# Designing a minibinder against ENY2

The target is ENY2, a small transcription and mRNA export factor, here from a nematode of the order Rhabditida. The site is an extended, largely helical surface where hydrophobic side chains are interspersed with charged ones.

Target sequence: MSTSGQPVTKAALERRFIESGEGDRMKELLLQRLRETGWVEEVENMCRNVIQTKGIEQVTLEEVVAEVKGQARRAVPDEVKRELMQNIRTFLQQESGIADL

Starting binder, 73 residues: MSFFEAFKALAKLGPLPIKNEADLPRFISVVIKILVLNLVYDIFEDYLDPDFAKRRRKKEKKKKKKKKKKKKK

This is the structural model for those sequences.
């Protein structure tokens, strides 16, 4: 239970983000935007290449994620990234009163 | 432990490794979901990072200063 004037903690914001369903909503929004730009297809090809190189029986989810993560992140269009940042900003303003932004 | 490291631990508990090519589309779909989720939480964590918040305020303050100069003229 929080008290009046208490600073908003990182853990409390993370919990609200998960519990409110905003995290899931933003994931779905981001995926839809990324699918529209062709990012999903590009990343699928990256994943396929890593799996072929390492071998189907030896590769794990963690290895593929680690190998592809850097390239996949760089492939995200700035406008999609900006849209995600705007949504997160709106959430933070609603839940914590982070007017300091 | 960061949010990112927690997601890596959960990924290890997720779908089993690929056994044959028929599992490949499902496996890649899971990888994509993990990558998208990581991106969401990485940006969320950046907003909560004190150092990043300082950089955003400094950048925003610079933008307001530029806007104020235009109006003053």
């Amino acid at each position: 239970m929080s008290t009046s004037g208490q600073p908003v903690t990182k853990a409390a914001l993370e919990r609200r983000f998960i519990e409110s369903g905003e995290g899931d909503r933003m994931k779905e929004l981001l995926l839809q935007r990324l699918r529209e730009t062709g990012w999903v297809e590009e990343v699928e090809n990256m994943c396929r290449n890593v799996i072929q190189t390492k071998g189907i029986e030896q590769v794990t989810l963690e290895e593929v994620v680690a190998e592809v993560k850097g390239q996949a992140r760089r492939a995200v269009p700035d406008e999609v990234k900006r849209e995600l940042m705007q949504n997160i900003r709106t959430f933070l303003q609603q839940e914590s009163g982070i007017a300091d932004l | 432990m960061s949010f990112f490291e927690a997601f890596k631990a959960l990924a290890k508990l997720g779908p089993l490794p690929i056994k044959n090519e028929a599992d490949l589309p499902r496996f890649i779909s899971v990888v994509i979901k993990i990558l998208v989720l990581n991106l969401v939480y990485d940006i969320f964590e950046d907003y909560l990072d004190p150092d990043f918040a300082k950089r955003r305020r400094k950048k925003e303050k610079k933008k307001k200063k530029k806007k104020k100069k235009k109006k003053k003229k």

All structures and binding changes described here are computational predictions rather than observations. Each round makes substitutions in the working design, the best binder so far, and is compared with it.

## Round 1: S2T and A53M

Q: Binder Ser2 and Ala53 have no steady contact with the target. What do S2T and A53M do?

A: The pair is predicted to be neutral and is set aside. Thr2 only grazes target Glu14, and Met53 target Ile98, probably too lightly to matter.

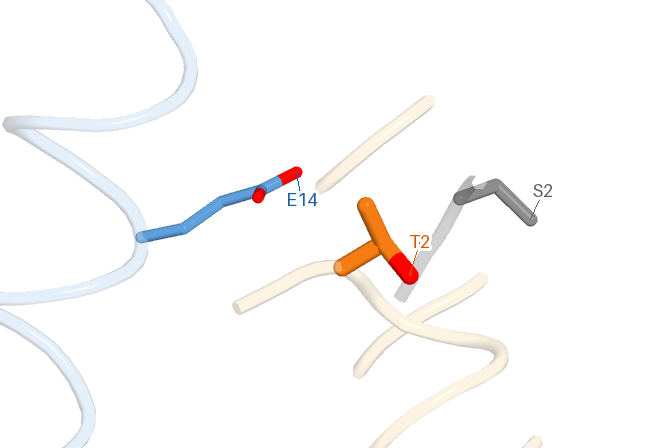
S2T near target Glu14, with the old binder laid onto the new pose, the old side chain gray, the new one orange and target residues blue. Throughout, dashed lines are the polar contacts of just the one model drawn; only those that persist from model to model count as bonds in the text.

## Round 2: K12E, P15G and E60K

Q: Binder Lys12, Pro15 and Glu60 brush target Glu62, Leu61 and Leu101, respectively. How do K12E, P15G and E60K fare?

A: They are predicted to be tolerated, but are not kept. None of the new residues holds a steady contact, suggesting that the old ones contribute little.

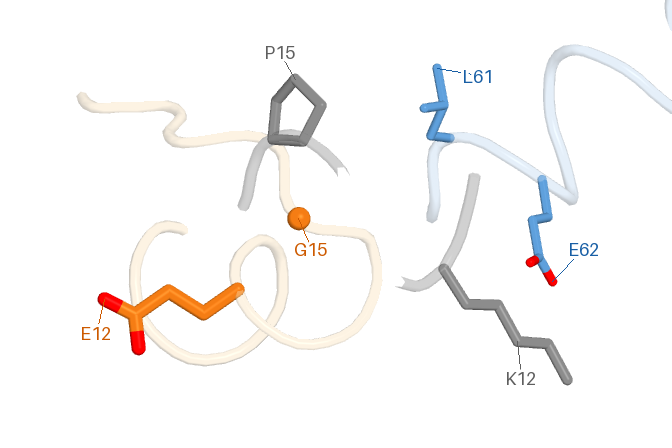
P15G and K12E beside target Leu61 and Glu62.

## Round 3: I18V, E45L and R56I

Q: Binder Ile18 rests on target Ile56. Binder Glu45 forms a salt bridge with target Lys10 but lies near target Glu14, and binder Arg56 sits near target Arg89. What follows from I18V, E45L and R56I?

A: Predicted binding is about the same, so the working design stays. Val18 still meets target Ile56, while Leu45 and Ile56 of the binder make no steady contact. Removing two like-charge pairings may offset the lost salt bridge.

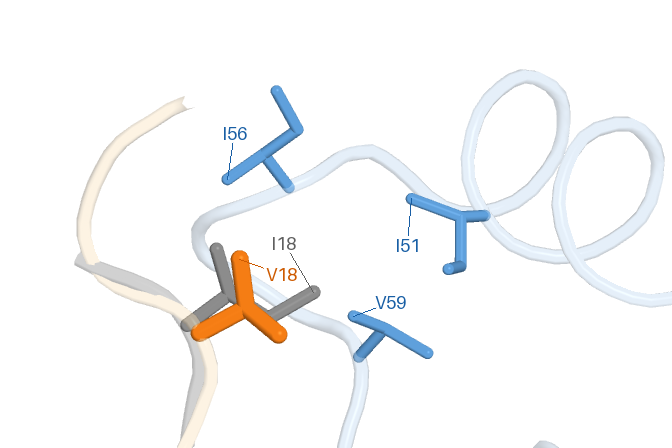
I18V with target Ile51, Ile56 and Val59.

## Round 4: F3Y and Y47R

Q: Binder Phe3 skims target Glu14 and Ile18, while binder Tyr47 lies against target Met85, Ile88, Arg89 and Leu92. What is the effect of F3Y and Y47R?

A: The change is predicted to be neutral and is not adopted. Tyr3 has no steady partner, and Arg47 packs only against target Ile88, with its charge near target Arg89. The contacts do not explain why this costs so little.

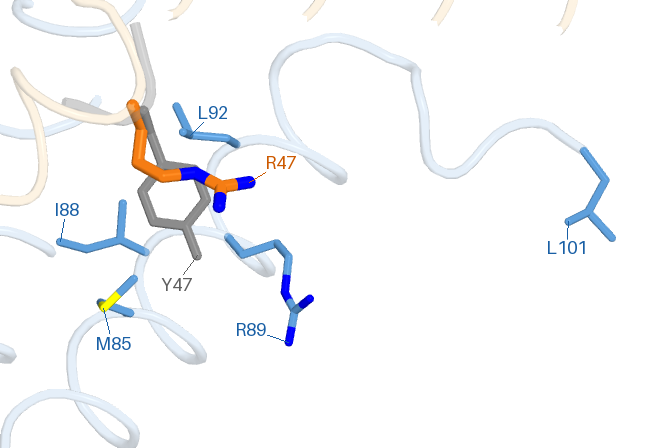
Y47R with target Met85, Ile88, Arg89 and Leu92.

## Round 5: L35V, L39W and R57H

Q: Binder Leu35 touches target Lys69, binder Leu39 touches target Leu30 and Val76, and binder Arg57 grazes target Asp100. What happens with L35V, L39W and R57H?

A: All three together are predicted to be tolerated, leaving the working design as it is. Val35 adds target Val65, and His57 has no steady contact. The new tryptophan also reaches target Arg73, Lys81 and Leu84, so this pocket seems to have room for a larger side chain.

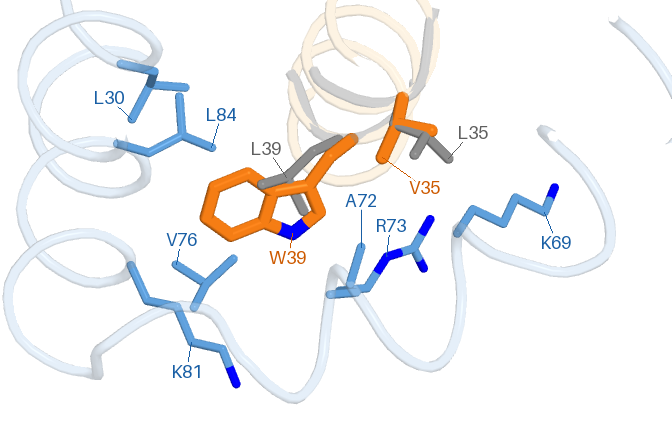
L39W and L35V with target Leu30, Lys69, Arg73, Val76, Lys81 and Leu84.

## Round 6: E21T, I43V and E45K

Q: Binder Glu21 barely reaches target Ile56, binder Ile43 sits on target Leu84, Met85 and Ile88, and binder Glu45 pairs with target Lys10. What do E21T, I43V and E45K bring?

A: They are predicted to be neutral and are dropped. Thr21 settles against target Ile56, Val43 keeps all three partners, and Lys45 has none. The salt bridge to target Lys10 again appears dispensable.

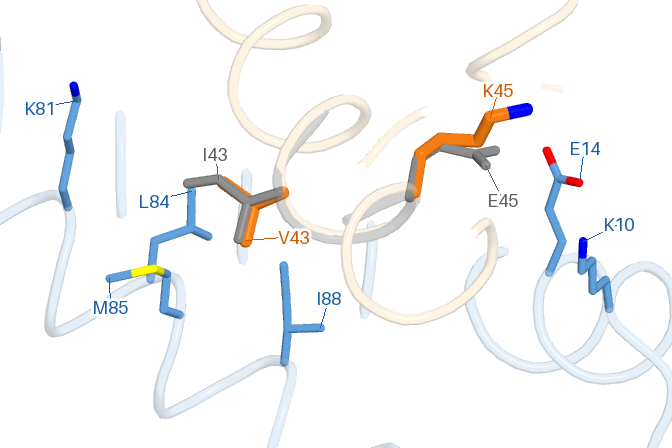
I43V and E45K with target Lys10, Glu14, Leu84, Met85 and Ile88.

## Round 7: F3Y, F27Y and F44H

Q: Binder Phe3 makes only glancing contact. Binder Phe27 covers target Ile51, Thr60, Leu61 and Val64, and binder Phe44 covers target Leu13, Glu14, Phe17, Ile88 and Phe91. How does the design respond to F3Y, F27Y and F44H?

A: Predicted binding hardly moves, and nothing is carried forward. Tyr27 retains only target Leu61, and His44 only target Glu14 and Phe17. Hydrogen bonds from Tyr3 to the backbone of target Lys27, and from the backbone of binder Gly14 to target Thr60, may compensate.

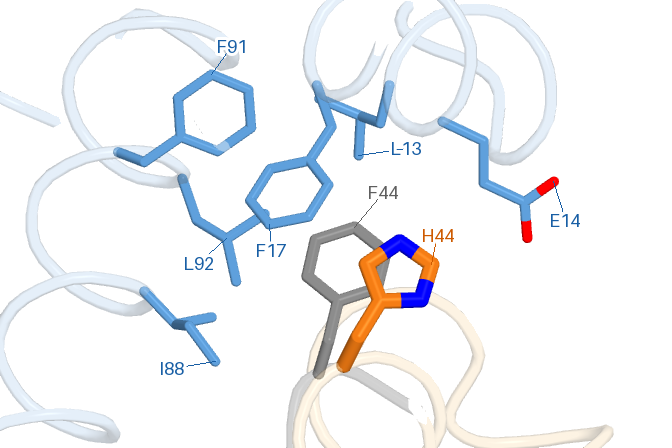
F44H with target Leu13, Glu14, Phe17, Ile88 and Phe91.

## Round 8: K33H and L37A

Q: Binder Lys33 has no steady partner, and binder Leu37 leans on target Lys27. What comes of K33H and L37A?

A: The pair is predicted to be beneficial, and both enter the working design. His33 packs against target Leu31. Ala37 still touches target Lys27, which binder Phe3 now reaches too. The smaller residue may make room there, though neither substitution is tested alone.

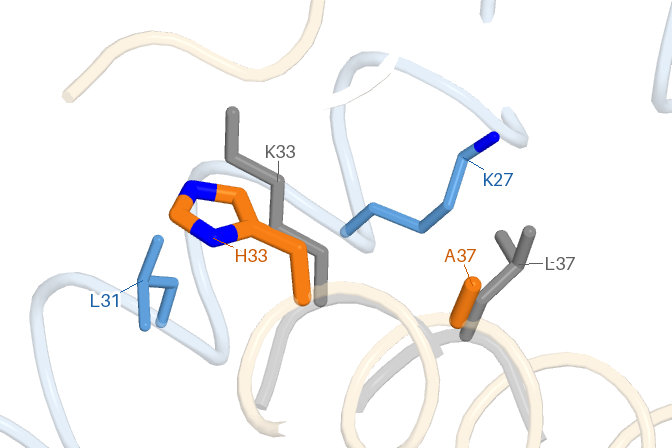
L37A and K33H with target Lys27 and Leu31.

## Round 9: L39A and F44E

Q: Binder Leu39 now contacts target Leu30 and Arg73. Binder Phe44 lies among target Leu13, Glu14, Phe17, Ile88, Phe91 and Leu92. What do L39A and F44E do?

A: They are predicted to be severely damaging and are rejected. No reliable binding pose emerges, so new contacts cannot be described. Alanine plausibly leaves a cavity, while glutamate would put a charge in a hydrophobic patch beside target Glu14.

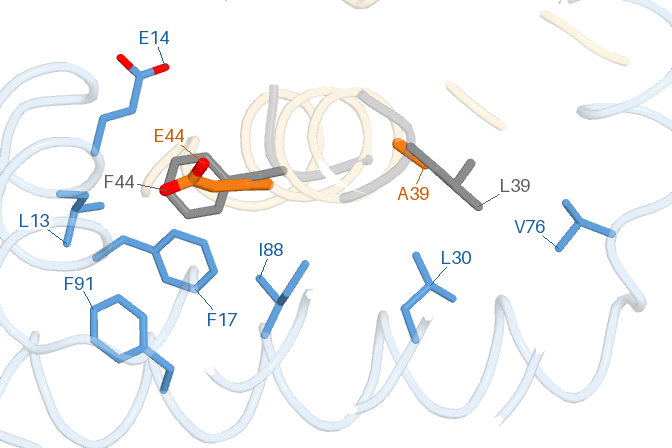
F44E and L39A with target Leu13, Glu14, Phe17, Leu30, Val76, Ile88 and Phe91.

## Round 10: L24A, V36L and D42Q

Q: Binder Leu24 touches target Ile51, binder Val36 nestles among target Lys27, Leu30, Leu31 and Trp39, and binder Asp42 forms salt bridges with target Lys69 and Arg73. How do L24A, V36L and D42Q fare?

A: The set is predicted to be neutral and is not retained. Leu36 keeps the same partners, but Ala24 merely brushes target Ile56, and Gln42 target Arg73. New packing of binder Phe3 and Phe4 against target Ile18 may balance the losses.

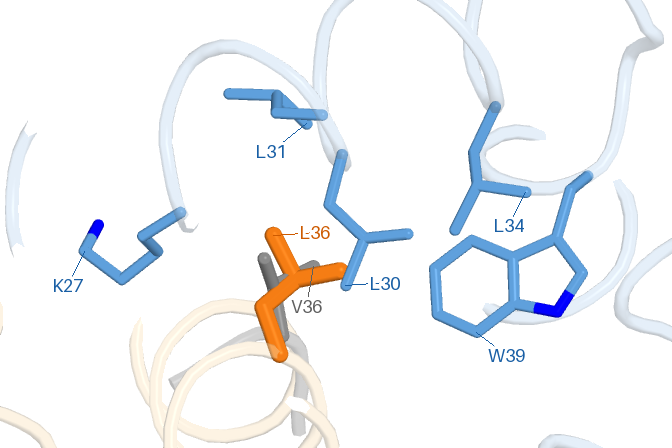
V36L with target Lys27, Leu30, Leu31 and Trp39.

## Round 11: L35E, V40Y and E60L

Q: Binder Leu35 contacts target Val65 and Lys69, binder Val40 contacts target Phe17, Met26, Lys27 and Leu84, and binder Glu60 has no steady partner. What is the result of L35E, V40Y and E60L?

A: The combination is predicted to be advantageous and becomes the working design. Glu35 lies against target Trp39 and Lys69, Tyr40 keeps valine's partners except target Phe17, and Leu60 makes no steady contact. Glutamate may suit the nearby lysine, although no salt bridge appears and the contacts do not clearly explain the gain.

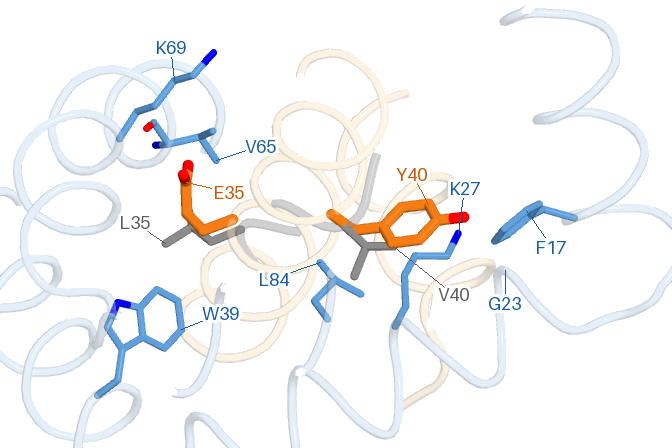
V40Y and L35E with target Phe17, Lys27, Trp39, Val65, Lys69 and Leu84.

## Round 12: N38E, A53M and R56L

Q: Binder Asn38 grazes target Arg73, while binder Ala53 and Arg56 have no steady contact. What happens with N38E, A53M and R56L?

A: Predicted binding is much stronger, and all three are kept. Glu38 forms a salt bridge with target Lys69. Met53 packs against target Val8, Thr9 and Leu13, and Leu56 against target Val8 and Leu101. The binder's third helix now engages both ends of the target chain, probably extending the hydrophobic interface. A53M was part of a neutral pair in round 1, so any benefit from it seems to depend on context.

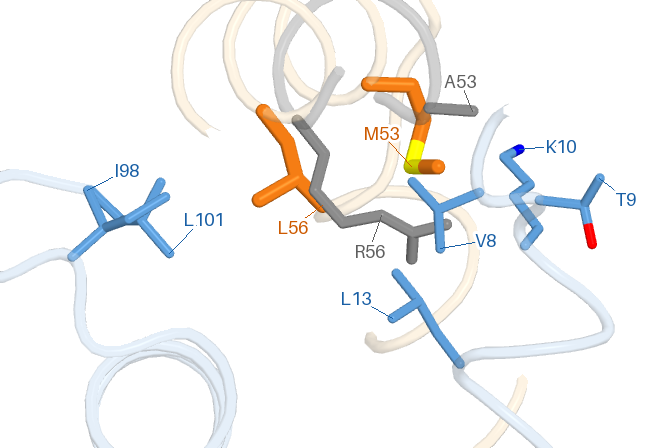
R56L and A53M with target Val8, Thr9, Leu13 and Leu101, the old binder laid onto the new pose.

## Round 13: S2T, F3I and E35L

Q: Binder Ser2 has no steady partner, binder Phe3 rests on target Lys27, Glu28 and Leu31, and binder Glu35 on target Trp39, Val68 and Lys69. What do S2T, F3I and E35L change?

A: They are predicted to be deleterious and are discarded. Thr2 and Ile3 make only glancing contacts, and Leu35 keeps just target Lys69. Backbone hydrogen bonds to target Val59 and Glu62 also disappear, so the cost may be spread across the interface.

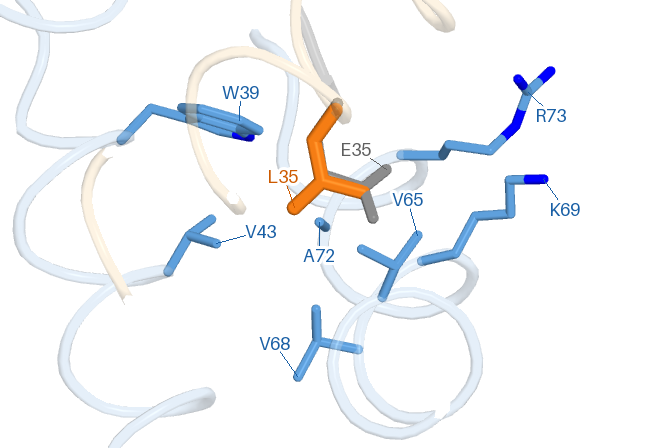
E35L with target Trp39, Val65, Val68 and Lys69.

## Round 14: P17K, Y47F and L60A

Q: Binder Pro17 skims target Glu57, Val59 and Thr60. Binder Tyr47 contacts target Met85, Ile88 and Arg89, and binder Leu60 now contacts target Met1, Val8 and Ile98. How do P17K, Y47F and L60A fare?

A: Predicted binding is weaker, so the working design stands. Lys17 gains packing and a hydrogen bond to the backbone of target Gln58, and Phe47 adds target Leu92. Ala60, however, loses leucine's contacts, and a loosened third helix is a likely cause.

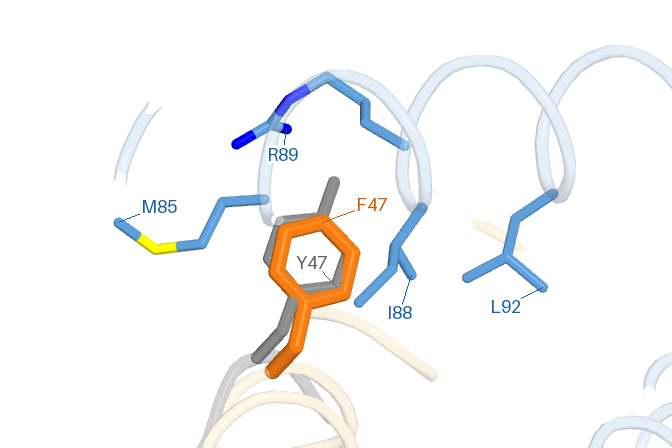
Y47F with target Met85, Ile88, Arg89 and Leu92.

## Round 15: V36N, L56H and L60W

Q: Binder Val36 sits on target Leu30, Leu31 and Trp39. Binder Leu56 and Leu60 share target Val8 and between them touch target Met1, Ile98 and Leu101. What follows from V36N, L56H and L60W?

A: The trio is predicted to be strongly deleterious and is not kept. Asn36 hydrogen-bonds to the backbone of target Lys27 but loses target Trp39, and neither His56 nor Trp60 holds a steady contact. A polar amide probably suits the hydrophobic pocket poorly, and the rings may not fit where the leucines do.

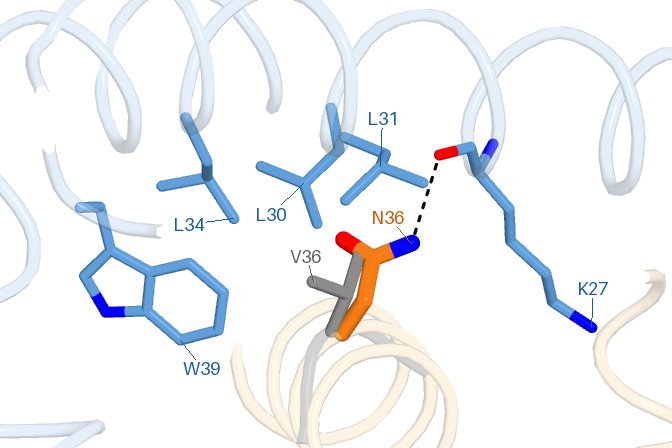
V36N with target Lys27, Leu30, Leu31 and Trp39.

## Round 16: A37L, K59I and L60I

Q: Binder Ala37 barely meets target Lys27. Binder Lys59 touches target Ile98 and forms a salt bridge and a hydrogen bond with target Asp100, while binder Leu60 contacts target Met1, Val8 and Ile98. What do A37L, K59I and L60I do?

A: They are predicted to be damaging and are left out. Leu37 packs against target Lys27, but Ile59 keeps only target Ile98, and Ile60 just brushes target Val8 and Ile98. Lost charge pairing and isoleucine's different branching may both weaken the hold on the target's ends.

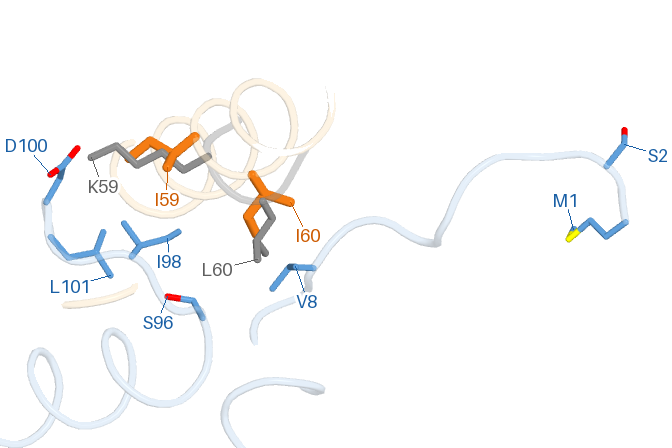
L60I and K59I with target Met1, Val8, Ile98 and Asp100.

## Round 17: G14K and E38L

Q: The backbone of binder Gly14 hydrogen-bonds to target Thr60, Leu61 and Glu62, and binder Glu38 pairs with target Lys69. What is the effect of G14K and E38L?

A: Weaker binding is predicted, and neither is adopted. Lys14 gains a salt bridge to target Glu62 but loses the backbone bonds, perhaps because only glycine approaches closely enough. Leu38 gives up its salt bridge and only grazes target Val65 and Lys69.

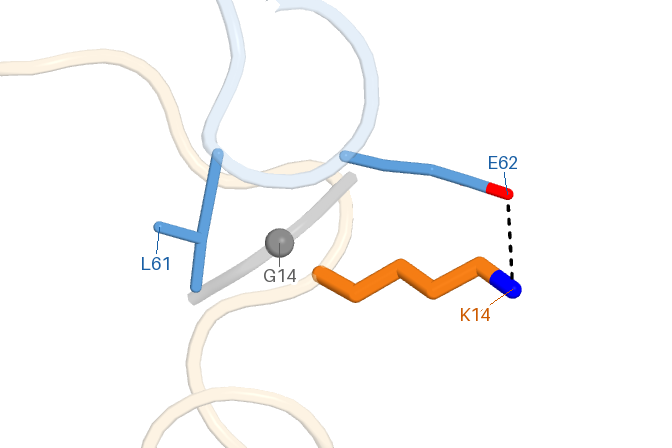
G14K with target Leu61 and Glu62.

## Round 18: L39I, F44M and L48E

Q: Binder Leu39 contacts target Leu30, Arg73 and Val76, and binder Phe44 contacts target Glu14, Phe17 and Ile88. Binder Leu48 rests on target Lys10 and Leu13, with a backbone hydrogen bond to that lysine. What comes of L39I, F44M and L48E?

A: The set is predicted to be highly damaging and is rejected. Ile39 trades target Arg73 for target Trp39, and Met44 loses target Glu14. Glu48 pairs with target Lys10, apparently displacing binder Glu45, but loses leucine's packing and backbone bond. Since positions 39 and 44 tolerated other changes earlier, L48E is a plausible but unproven culprit.

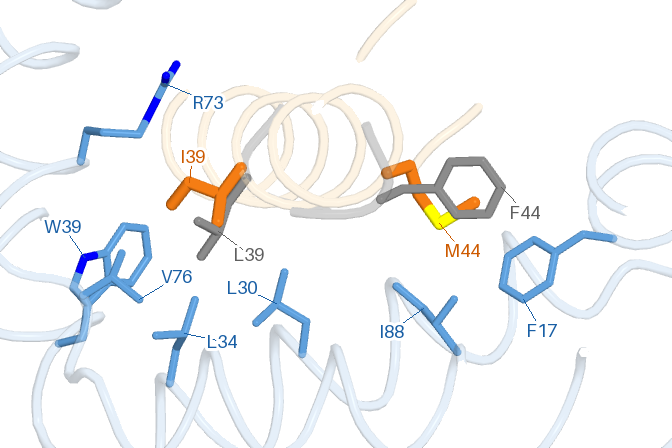
L39I and F44M with target Phe17, Leu30, Trp39, Arg73, Val76 and Ile88.

## The resulting design

The best design comes from round 12 and carries K33H, L35E, L37A, N38E, V40Y, A53M, R56L and E60L. Its predicted binding is much stronger than the starting binder's, and its interface is modelled with confidence.

Final sequence: MSFFEAFKALAKLGPLPIKNEADLPRFISVVIHIEVAELYYDIFEDYLDPDFMKRLRKKLKKKKKKKKKKKKK

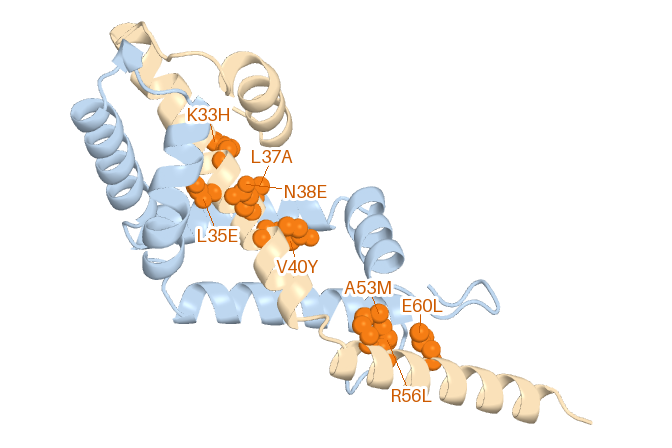
The whole final complex, with the target pale blue, the binder pale orange and side chains that differ from the start as orange spheres.

## What ENY2 wants from a binder

Because substitutions came in groups, preferences at single positions are inferences. The predictions favor a hydrophobic face on the binder's second helix: valine or leucine at 36 against target Leu30, Leu31 and Trp39, leucine or tryptophan at 39 near target Val76, and a ring at 44 against target Phe17. Binder Leu48 continues this face onto target Leu13.

On the third helix, they favor Met53, Leu56 and Leu60 gathered around target Val8, with binder Lys59 pairing with target Asp100. Elsewhere, they favor binder Gly14 for backbone bonding, Glu35 and Glu38 near target Lys69, Tyr40 against target Met26 and Leu84, and Phe3, His33 and a small Ala37 around target Lys27 and Leu31.

Binder positions 45 and 47 appear forgiving, at least in the starting design. The predictions disfavor sets that put asparagine at 36, alanine at 39 or glutamate at 44 or 48, or that replace the third helix's leucines. A new salt bridge seems a poor trade for close packing or backbone hydrogen bonds.